Mutating a nanobody against a DUF3253 domain-containing protein

The target was a DUF3253 domain-containing protein from Hyphomicrobiales.

Target sequence: MRFDGRCRPKCSMKAAMSTDSRRDAAAPTTLPDDLSTEAALLRLTAACGPGKSISPMDAAQALMTEAEWQRALPVVRRVAVRMAQEGRLLIYRKGKPIDPAELRGVYRIGAPRDE

Starting nanobody, numbered sequentially along the chain: DVQLVESGGGVVQPGGSLRLSCVASGYDFSIYSFGWYRQAPGKEREKVAHINIVSTAYYADSAKGRFTISRDESKNTVYLQMNSLRPEDTAAYYCRAKAGSGDGEYWGQGTLVTVSS

This is the structural model for those sequences.
């Protein structure tokens, strides 16, 4: 069963409470190091399940505060490419795994498939 | 249906310590980041601390050096250890959960902390 190929939480998201945390201005935030980025990518793709993928934005938002997440996009990309070259995850474009050396444009990230 | 329940608030003298707990239920704790926020009467809610999915912690200047956020995957619980408490720390404290996929934001009902002699 697919949800447009995107990884989503098992339960439906519901508005349980007010989202009035507009004063969420971030203090300057240290960028994630490579090891933390690897751990986040492994955890998110494993929770996704086989045949599903996450976006680089999902990973960046999981590593950073809401105000700073875009600053993590370069480290997410670099680490994801390296891990895919090592066979530890897959990079997808348009629903298909690609050679990470050929990555251009919009991409998604998933766990390796062995079956 | 993520639910968050805070506890551990109470009355404490200045210089004292409290540990707040936020028990999360519903589904996969491991893909959520969490924050502690507080709101004193007549003031806007402010972030105190944040912990990401790989347990990296971030703090507001007002909390740095005194407060510690942590998470325990085996108990689906997020903690805020508050040391060296001051009267200006008096507030309702709220736990916030944010899904790692960019969807979903959940808040607890809050726990009251009062620091007074």
């Amino acid at each position: 069963m697919r949800f447009d190929g995107r990884c989503r939480p098992k339960c439906s998201m519901k508005a349980a409470m007010s989202t009035d945390s507009r004063r969420d201005a971030a203090a300057p935030t240290t960028l994630p190091d490579d090891l933390s980025t690897e751990a986040a990518l492994l955890r998110l793709t494993a929770a996704c399940g086989p045949g599903k993928s996450i976006s680089p934005m999902d990973a960046a938002q999981a590593l950073m505060t809401e105000a700073e997440w875009q600053r993590a996009l370069p480290v997410v990309r670099r680490v994801a490419v390296r891990m895919a070259q090592e066979g530890r995850l897959l990079i997808y474009r348009k629903g298909k795994p690609i050679d990470p050396a050929e990555l251009r444009g919009v991409y998604r990230i998933g766990a390796p498939r062995d079956e | 249906d993520v639910q968050l329940v805070e506890s551990g608030g109470g009355v404490v003298q200045p210089g004292g310590s409290l540990r707040l707990s936020c028990v999360a239920s519903g589904y996969d704790f491991s893909i959520y980041s969490f924050g502690w926020y507080r709101q004193a009467p007549g003031k806007e809610r402010e972030k105190v601390a944040h912990i990401n999915i790989v347990s990296t912690a971030y703090y507001a200047d007002s909390a740095k050096g005194r407060f510690t956020i942590s998470r325990d995957e085996s108990k689906n619980t997020v903690y805020l250890q508050m040391n060296s408490l001051r009267p200006e720390d008096t507030a309702a404290y709220y736990c916030r959960a944010k899904a790692g996929s960019g969807d979903g934001e959940y808040w607890g009902q809050g726990t009251l902390v009062t620091v007074s002699s």

All structures and outcomes here are computed predictions, not measurements, and real binding may differ.

The first trial changed the starting nanobody's Asn52 to Gly, Val54 to Leu, Arg96 to Ser and Ser101 to Asp. In CDR2, Asn52 had hydrogen-bonded to the backbone of target Leu63, and Val54 had rested against target Ser36, Ala39 and Ala40. In CDR3, Arg96 had formed a salt bridge with target Glu66, and Ser101 had touched target Asp58. Predicted affinity fell sharply, and no reliable pose emerged. Losing polar anchors while bringing an acid near Asp58 may have been responsible. The starting design remained the current lead.

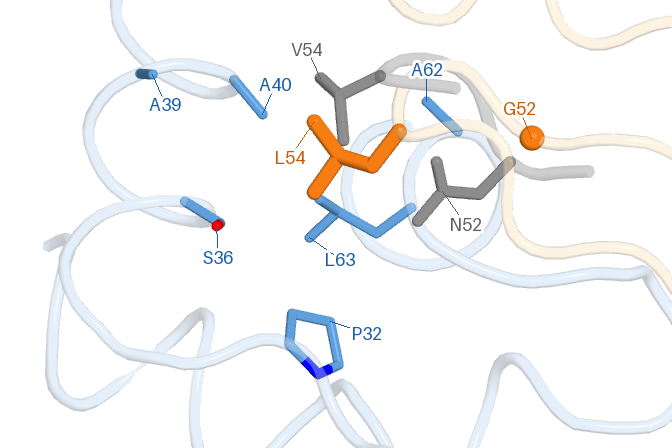
Val54 to Leu and Asn52 to Gly near target Ser36, Ala40 and Leu63, with old side chains gray, new ones orange and target residues blue. These views use one predicted model apiece and draw its polar contacts as dashes; the text follows the consensus of the predictions, so the two can differ.

Trial 2 changed Ser30 to His in CDR1 and Asp103 to Lys in CDR3, where the old residues had touched target Arg43 and Met13, respectively. Predicted affinity was essentially unchanged, and neither mutation was kept. In a shifted pose, His30 still met Arg43 and Lys103 had no lasting partner, suggesting that the Met13 contact mattered little.

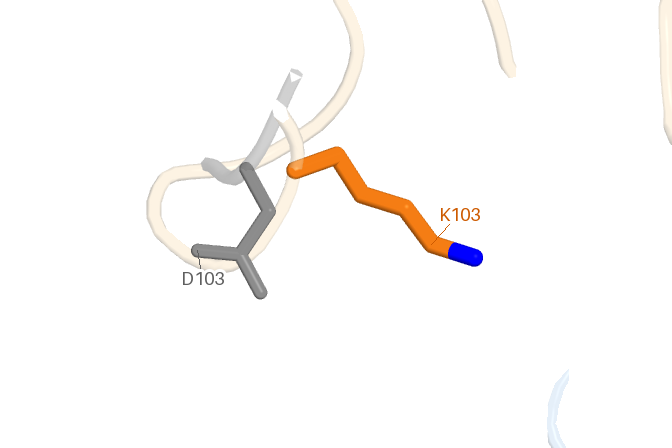
Asp103 to Lys, with no target residue close enough to be drawn.

Trial 3 combined Tyr58 to Phe in CDR2 with Gly100 to Leu in CDR3. Tyr58 had touched target Thr29 and hydrogen-bonded to the backbone of target Leu63, while Gly100 had only grazed target Leu44, Asp58 and Ala62. The pair was predicted to strengthen binding and became the current lead. The nanobody repositioned, with Phe58 against target Thr65 and Leu100 against target Cys7 and Asp58. Binder Ser33 and Ile53 gained hydrogen bonds to the backbone of Ala62. Leucine probably filled space that glycine had left empty, and losing the tyrosine hydroxyl may have permitted the new fit.

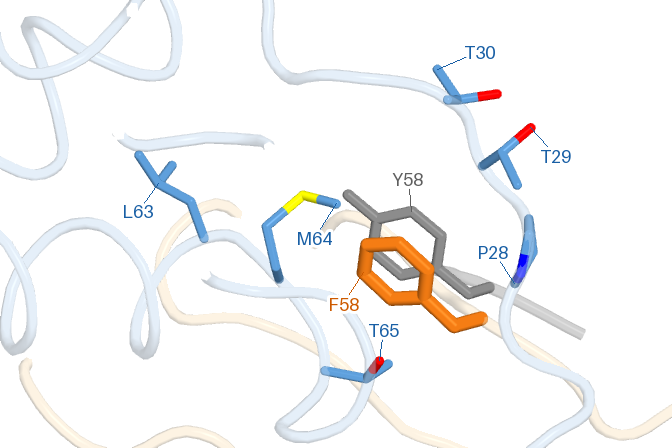
Tyr58 to Phe near target Thr29, Leu63 and Thr65.

Trial 4 introduced Ser30 to His, Phe58 to Ile, Arg96 to Ser and Tyr106 to Phe. The first three positions had contacted target Arg43, Thr65 and Glu66, respectively, while Tyr106 had no regular partner. The variant underperformed the current lead in silico. Ile58 scarcely reached Thr65, Ser96 made no salt bridge, and binder Ser33 and Ile53 lost their bonds to target Ala62. The missing ring and charge were plausible causes.

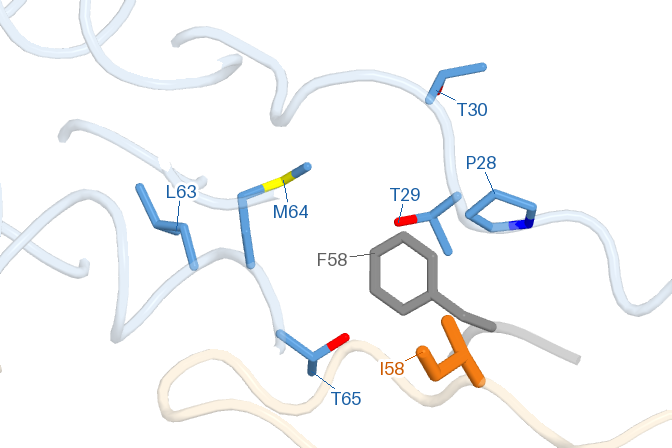
Phe58 to Ile near target Leu63, Met64 and Thr65.

Trial 5 changed Phe58 to Leu, Tyr59 to Arg, Arg96 to Ile and Leu100 to Arg. Phe58 had lain against target Thr65, Arg96 had paired with target Glu66, and Leu100 had met target Cys7 and Asp58, while Tyr59 had no stable contact. These mutations were expected to hurt greatly. Leu58 moved to target Met64, and the Glu66 salt bridge from position 96 disappeared. Arg100 formed a salt bridge with Asp58 but also approached target Arg108, so repulsion may have offset that gain.

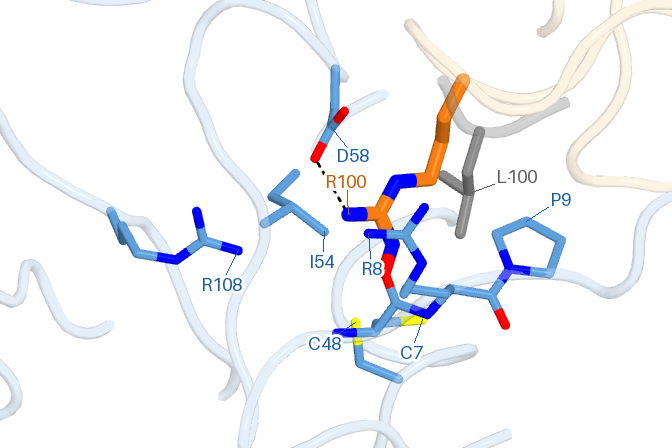
Leu100 to Arg among target Cys7, Asp58 and Arg108.

In trial 6, the mutations were Phe58 to Ile, Leu100 to Gln, Ser101 to Arg and Gly104 to Ser. Phe58 had touched target Thr65, Leu100 and Ser101 had met target Asp58, the serine through hydrogen bonds, and Gly104 had no steady partner. Predicted affinity fell. Gln100 touched target Asp58, Gln61 and Ala62, but Ile58 again made scant contact and Arg101 merely brushed target Ser53. A long, positive side chain apparently could not replace serine's close bonding to the acid.

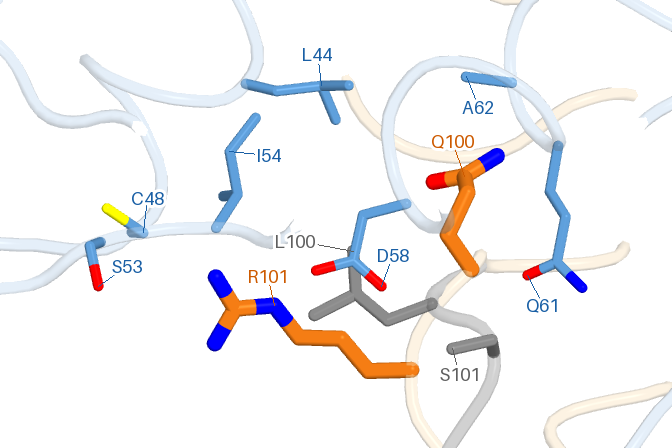
Leu100 to Gln and Ser101 to Arg near target Ser53, Asp58 and Gln61.

Trial 7 altered CDR3 with Lys98 to Arg, Asp103 to Ala, Gly104 to Leu and Glu105 to Asp. Lys98 had only skimmed target Gln61 and Glu66, Glu105 had sat near the like-charged Glu66, and the other two had no lasting contacts. The set was predicted to improve binding, and all four mutations entered the current lead. Arg98 hydrogen-bonded to Gln61 and lay against Glu66, which gained a salt bridge from framework Lys47. Binder Ser101 added a bond to the backbone of target Asp58. Positions 103 to 105 made no steady contacts. Arginine's reach and the removal of acid near Glu66 may both have contributed.

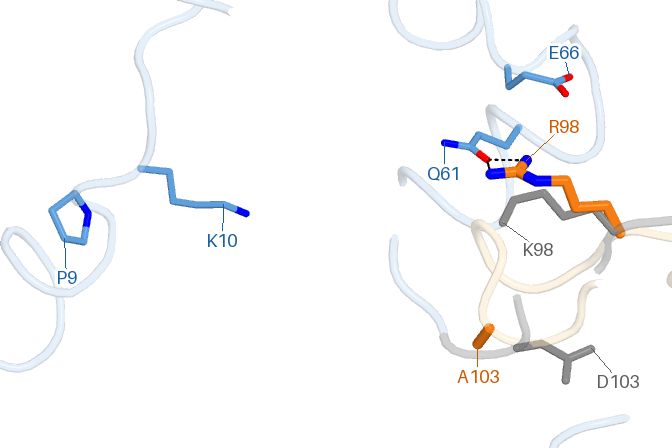
Lys98 to Arg and Asp103 to Ala, with target Gln61 and Glu66.

Trial 8 changed Ser30 to Gln and Gly102 to Ser, two residues at the fringes of target Arg43 and Gln61, respectively. The pair was expected to hurt. Gln30 gained a hydrogen bond from its backbone to Arg43, but the pose moved, and binder Ser33 and His50 lost their bonds to the backbone of target Ala62 and Met64. A gain at the edge seemed to have cost contacts at the center.

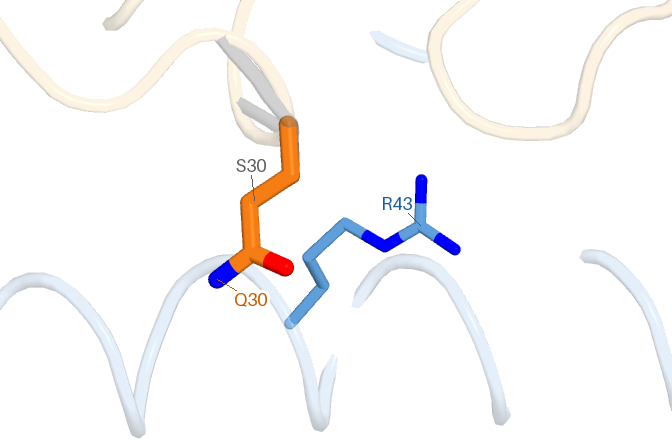
Ser30 to Gln beside target Arg43.

Trial 9 comprised Ser33 to Thr, Ser55 to Gly, Arg98 to Lys and Ser101 to Gly. Ser33, Arg98 and Ser101 had hydrogen-bonded to target Ala62, Gln61 and Asp58, respectively, and Ser55 had no regular contact. The changes were predicted to weaken binding. Although Lys98 formed a salt bridge with target Glu66, those hydrogen bonds all vanished. Even threonine, which retains a hydroxyl, only touched Ala62, perhaps because its methyl group altered the fit.

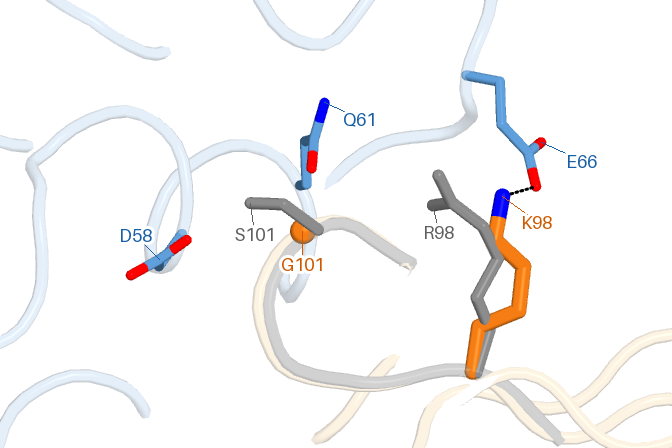
Ser101 to Gly and Arg98 to Lys near target Asp58, Gln61 and Glu66.

Trial 10 changed Ser30 to Asp, Ile53 to Val, Leu100 to Gly and Ser101 to Glu. Ser30 had grazed target Arg43, Ile53 had nestled among target Ala40, Leu44 and Ala62, and the other two had engaged target Asp58. Predicted affinity dropped steeply. Val53 no longer reached Leu44, and Gly100 hardly met Asp58. Glu101 hydrogen-bonded to target Ser55 but placed its charge beside Asp58. Thinner packing and repulsion probably acted together.

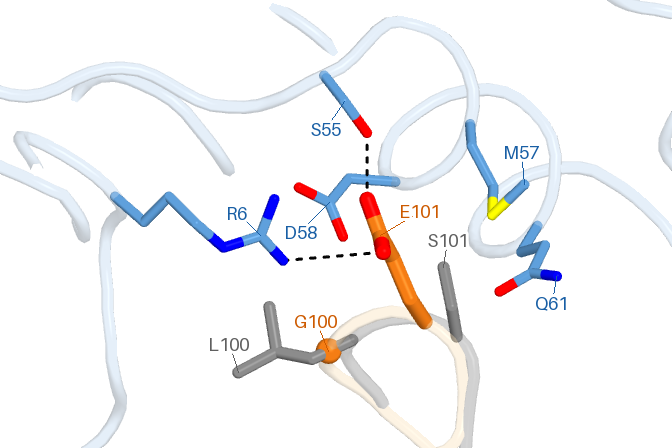
Ser101 to Glu and Leu100 to Gly near target Ser55, Met57 and Asp58.

Trial 11 paired Ser33 to Pro with Leu100 to Phe. Ser33 had bonded to the backbone of target Ala62, and Leu100 had rested on target Asp58. The variant underperformed in silico. Phe100 added a contact with target Pro9, but proline cannot donate a hydrogen bond, and binder Arg98 also lost its bond to target Gln61. Either the missing donor or the bulkier ring could have displaced the nanobody.

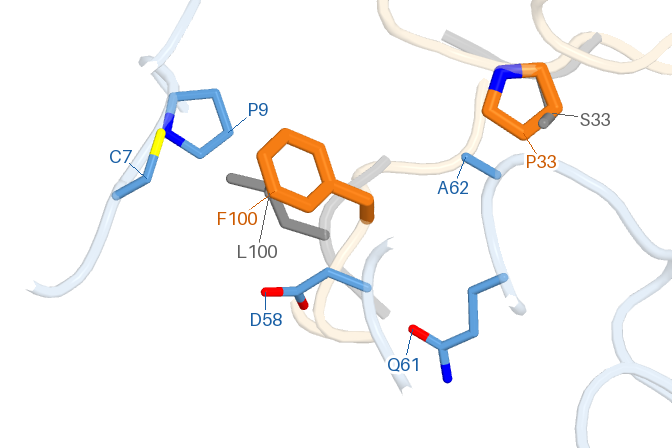
Leu100 to Phe and Ser33 to Pro near target Pro9, Asp58 and Ala62.

Trial 12 changed Leu100 to Val and Gly102 to His. The leucine had contacted target Asp58, and the glycine had lightly touched target Gln61. This was predicted to impair binding severely. Both new residues met those same partners, yet the shifted nanobody lost hydrogen bonds to target Ala62 and Met64 and the salt bridge from its Lys47 to target Glu66. The local contacts did not explain so large an effect.

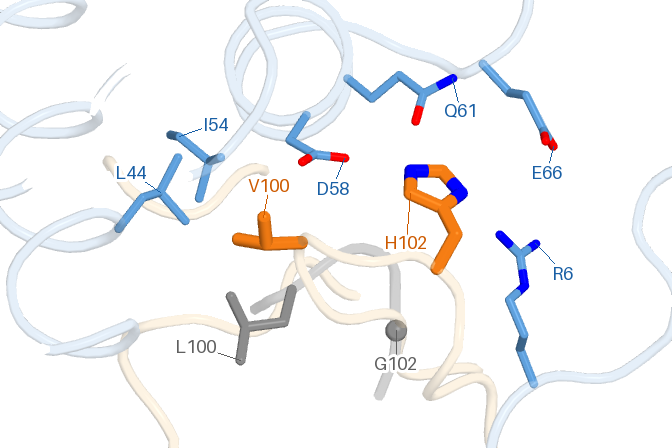
Leu100 to Val and Gly102 to His near target Asp58 and Gln61.

In trial 13, the mutations were Ile31 to Met and Arg98 to Leu. Ile31, in CDR1, had touched target Leu44, while Arg98 had engaged target Gln61 and Glu66. A large fall in predicted affinity followed. Met31 spread across target Arg43, Leu44 and Ala47, but Leu98 offered neither a hydrogen bond to Gln61 nor a charge to complement Glu66. Binder Leu100 also left target Asp58, suggesting that CDR3 had been unseated.

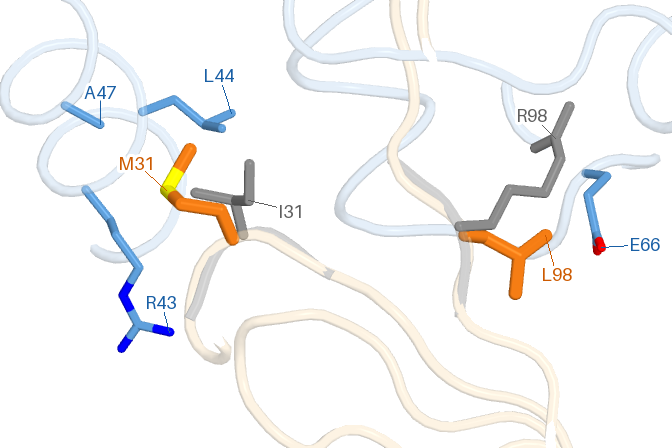
Ile31 to Met and Arg98 to Leu, with target Arg43, Leu44, Ala47 and Glu66.

Trial 14 introduced Asp28 to Glu, Ile53 to Met, Ser101 to Asp and Gly102 to Asn. Asp28 and Gly102 had brushed target Ala47 and Gln61, Ile53 had sat among target Ala40, Leu44 and Ala62, and Ser101 had bonded to target Asp58. The variant was expected to hurt binding considerably. Met53 preserved isoleucine's contacts, but Asp101 put acid next to acid, a likely penalty. Binder Ser33 and Arg98 lost their hydrogen bonds to the target.

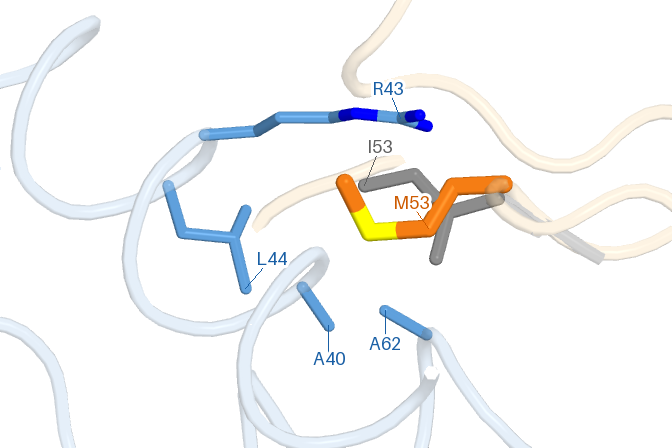
Ile53 to Met among target Ala40, Arg43, Leu44 and Ala62.

Trial 15 changed Asn52 to Ile, Ile53 to Leu, Leu100 to Ile and Ser101 to Asn. The CDR2 pair had hydrogen-bonded to the backbone of target Leu63 and Ala62, and the CDR3 pair had met target Asp58. Predicted affinity fell drastically, with no dependable pose. The same had happened in trial 1, which also replaced Asn52, hinting that its amide was an anchor, although both trials changed Ser101 too.

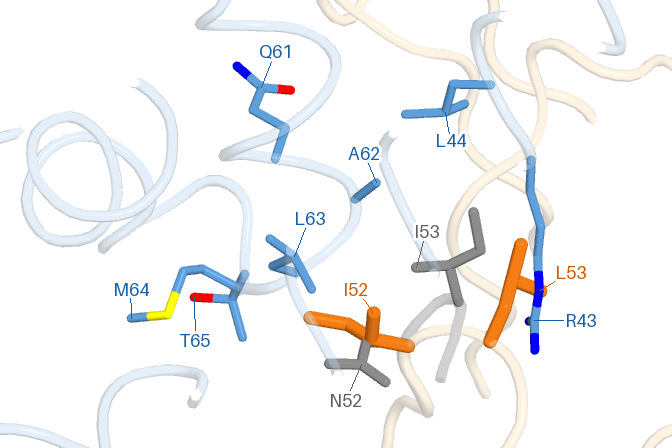
Ile53 to Leu and Asn52 to Ile, overlaid on the earlier pose near target Leu44, Ala62 and Leu63.

Trial 16 combined Asp28 to Asn, Ser30 to Gly, Ser101 to Glu and Gly102 to Phe. Ser101 had bonded to target Asp58, while the others had only skirted target Ala47, Arg43 and Gln61, respectively. The set was predicted to weaken binding greatly. Phe102 reached target Gln61, Glu66 and Trp69, but Glu101 again lay near Asp58, and binder Ser33, His50 and Arg98 lost hydrogen bonds. The added surface apparently could not offset those costs.

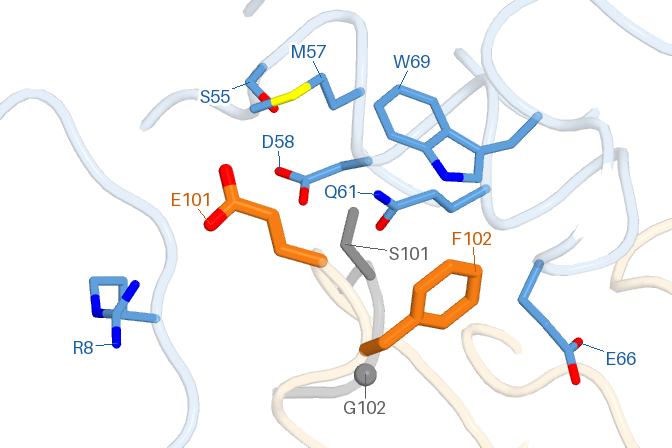
Ser101 to Glu and Gly102 to Phe near target Asp58, Gln61 and Trp69.

Trial 17 changed Val54 to Ile and Ser101 to Ala. Val54 had touched target Ser36, while Ser101 had contacted target Met57 and hydrogen-bonded to target Asp58. Predicted affinity declined. Ile54 additionally reached target Leu63, and Ala101 kept Met57 but lost the bonds to Asp58. This suggested that serine's hydroxyl mattered as well as its small size, though Ile54 may have shared the blame.

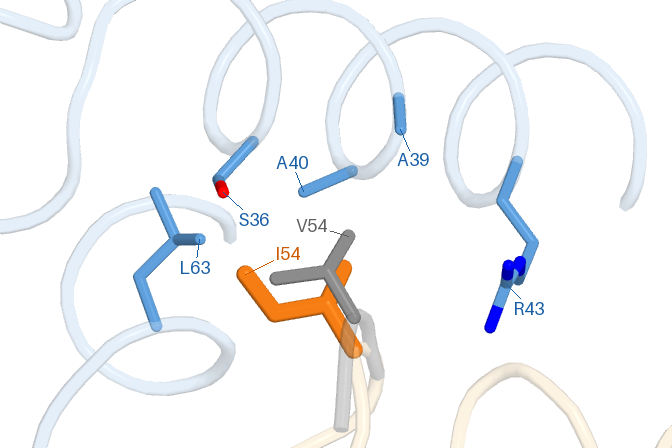
Val54 to Ile near target Ser36, Ala40 and Leu63.

Trial 18 changed Asp28 to Val, Ser30 to Gln, Ser33 to Val and Ser101 to Tyr. The first two had grazed target Ala47 and Arg43, and the last two had hydrogen-bonded to target Ala62 and Asp58. The variant underperformed by a wide margin in silico. Val28 met Ala47, and Tyr101 spread over target Met57, Gln61 and Trp69, but Val33 could not keep serine's bond. Binder Lys47, His50 and Ile53 also lost polar links, probably because the added bulk shifted the pose.

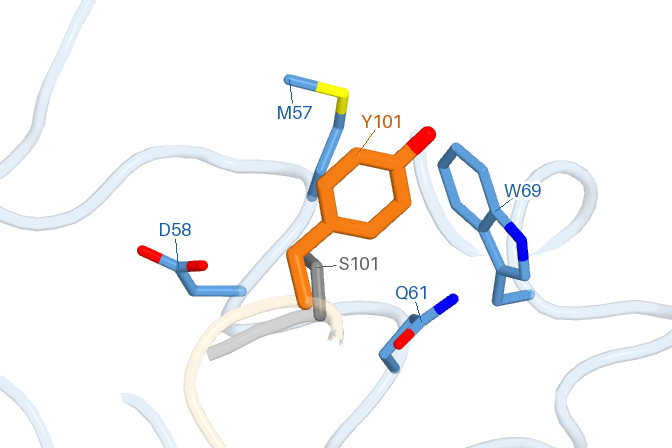
Ser101 to Tyr among target Met57, Asp58, Gln61 and Trp69.

The best design was that of trial 7, carrying Tyr58 to Phe, Lys98 to Arg, Gly100 to Leu, Asp103 to Ala, Gly104 to Leu and Glu105 to Asp. It far outperformed the starting nanobody in silico, with a confidently predicted interface.

Final sequence: DVQLVESGGGVVQPGGSLRLSCVASGYDFSIYSFGWYRQAPGKEREKVAHINIVSTAFYADSAKGRFTISRDESKNTVYLQMNSLRPEDTAAYYCRARALSGALDYWGQGTLVTVSS

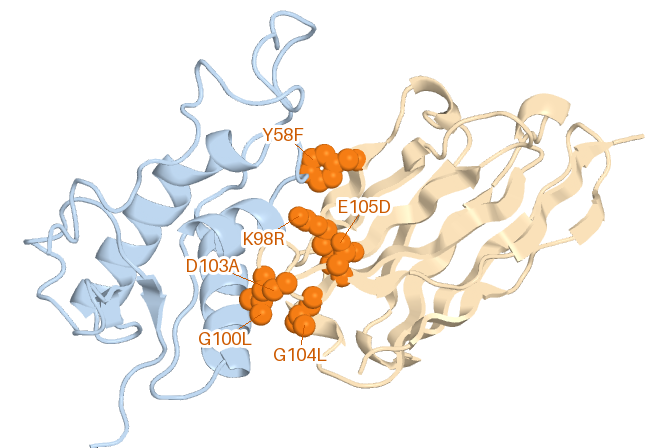
The final complex, with the target pale blue, the nanobody pale orange and side chains that differ from the start as orange spheres.

The predictions favored a binder that hydrogen-bonded to the target backbone from Ala62 to Met64, using the polar residues Ser33, His50 and Asn52 and the main chain of Ile53. Around these, nonpolar Ile31, Ile53 and Val54 covered the target helix from Ser36 to Leu44, and the ring of Phe58 met target Thr65. Target Glu66 suited positive partners, namely binder Lys47, Arg96 and Arg98, the last also bonding to target Gln61. Target Asp58 suited leucine at binder position 100 and a small hydroxyl-bearing serine at 101.

Because mutations came in groups, these preferences remain inferences. The predictions argued against acids near target Asp58 or Glu66, against replacing binder Ser33, Asn52 or Ser101, and against enlarging binder Gly102. They also disfavored extra contacts at the rim when these came at the expense of the central hydrogen bonds.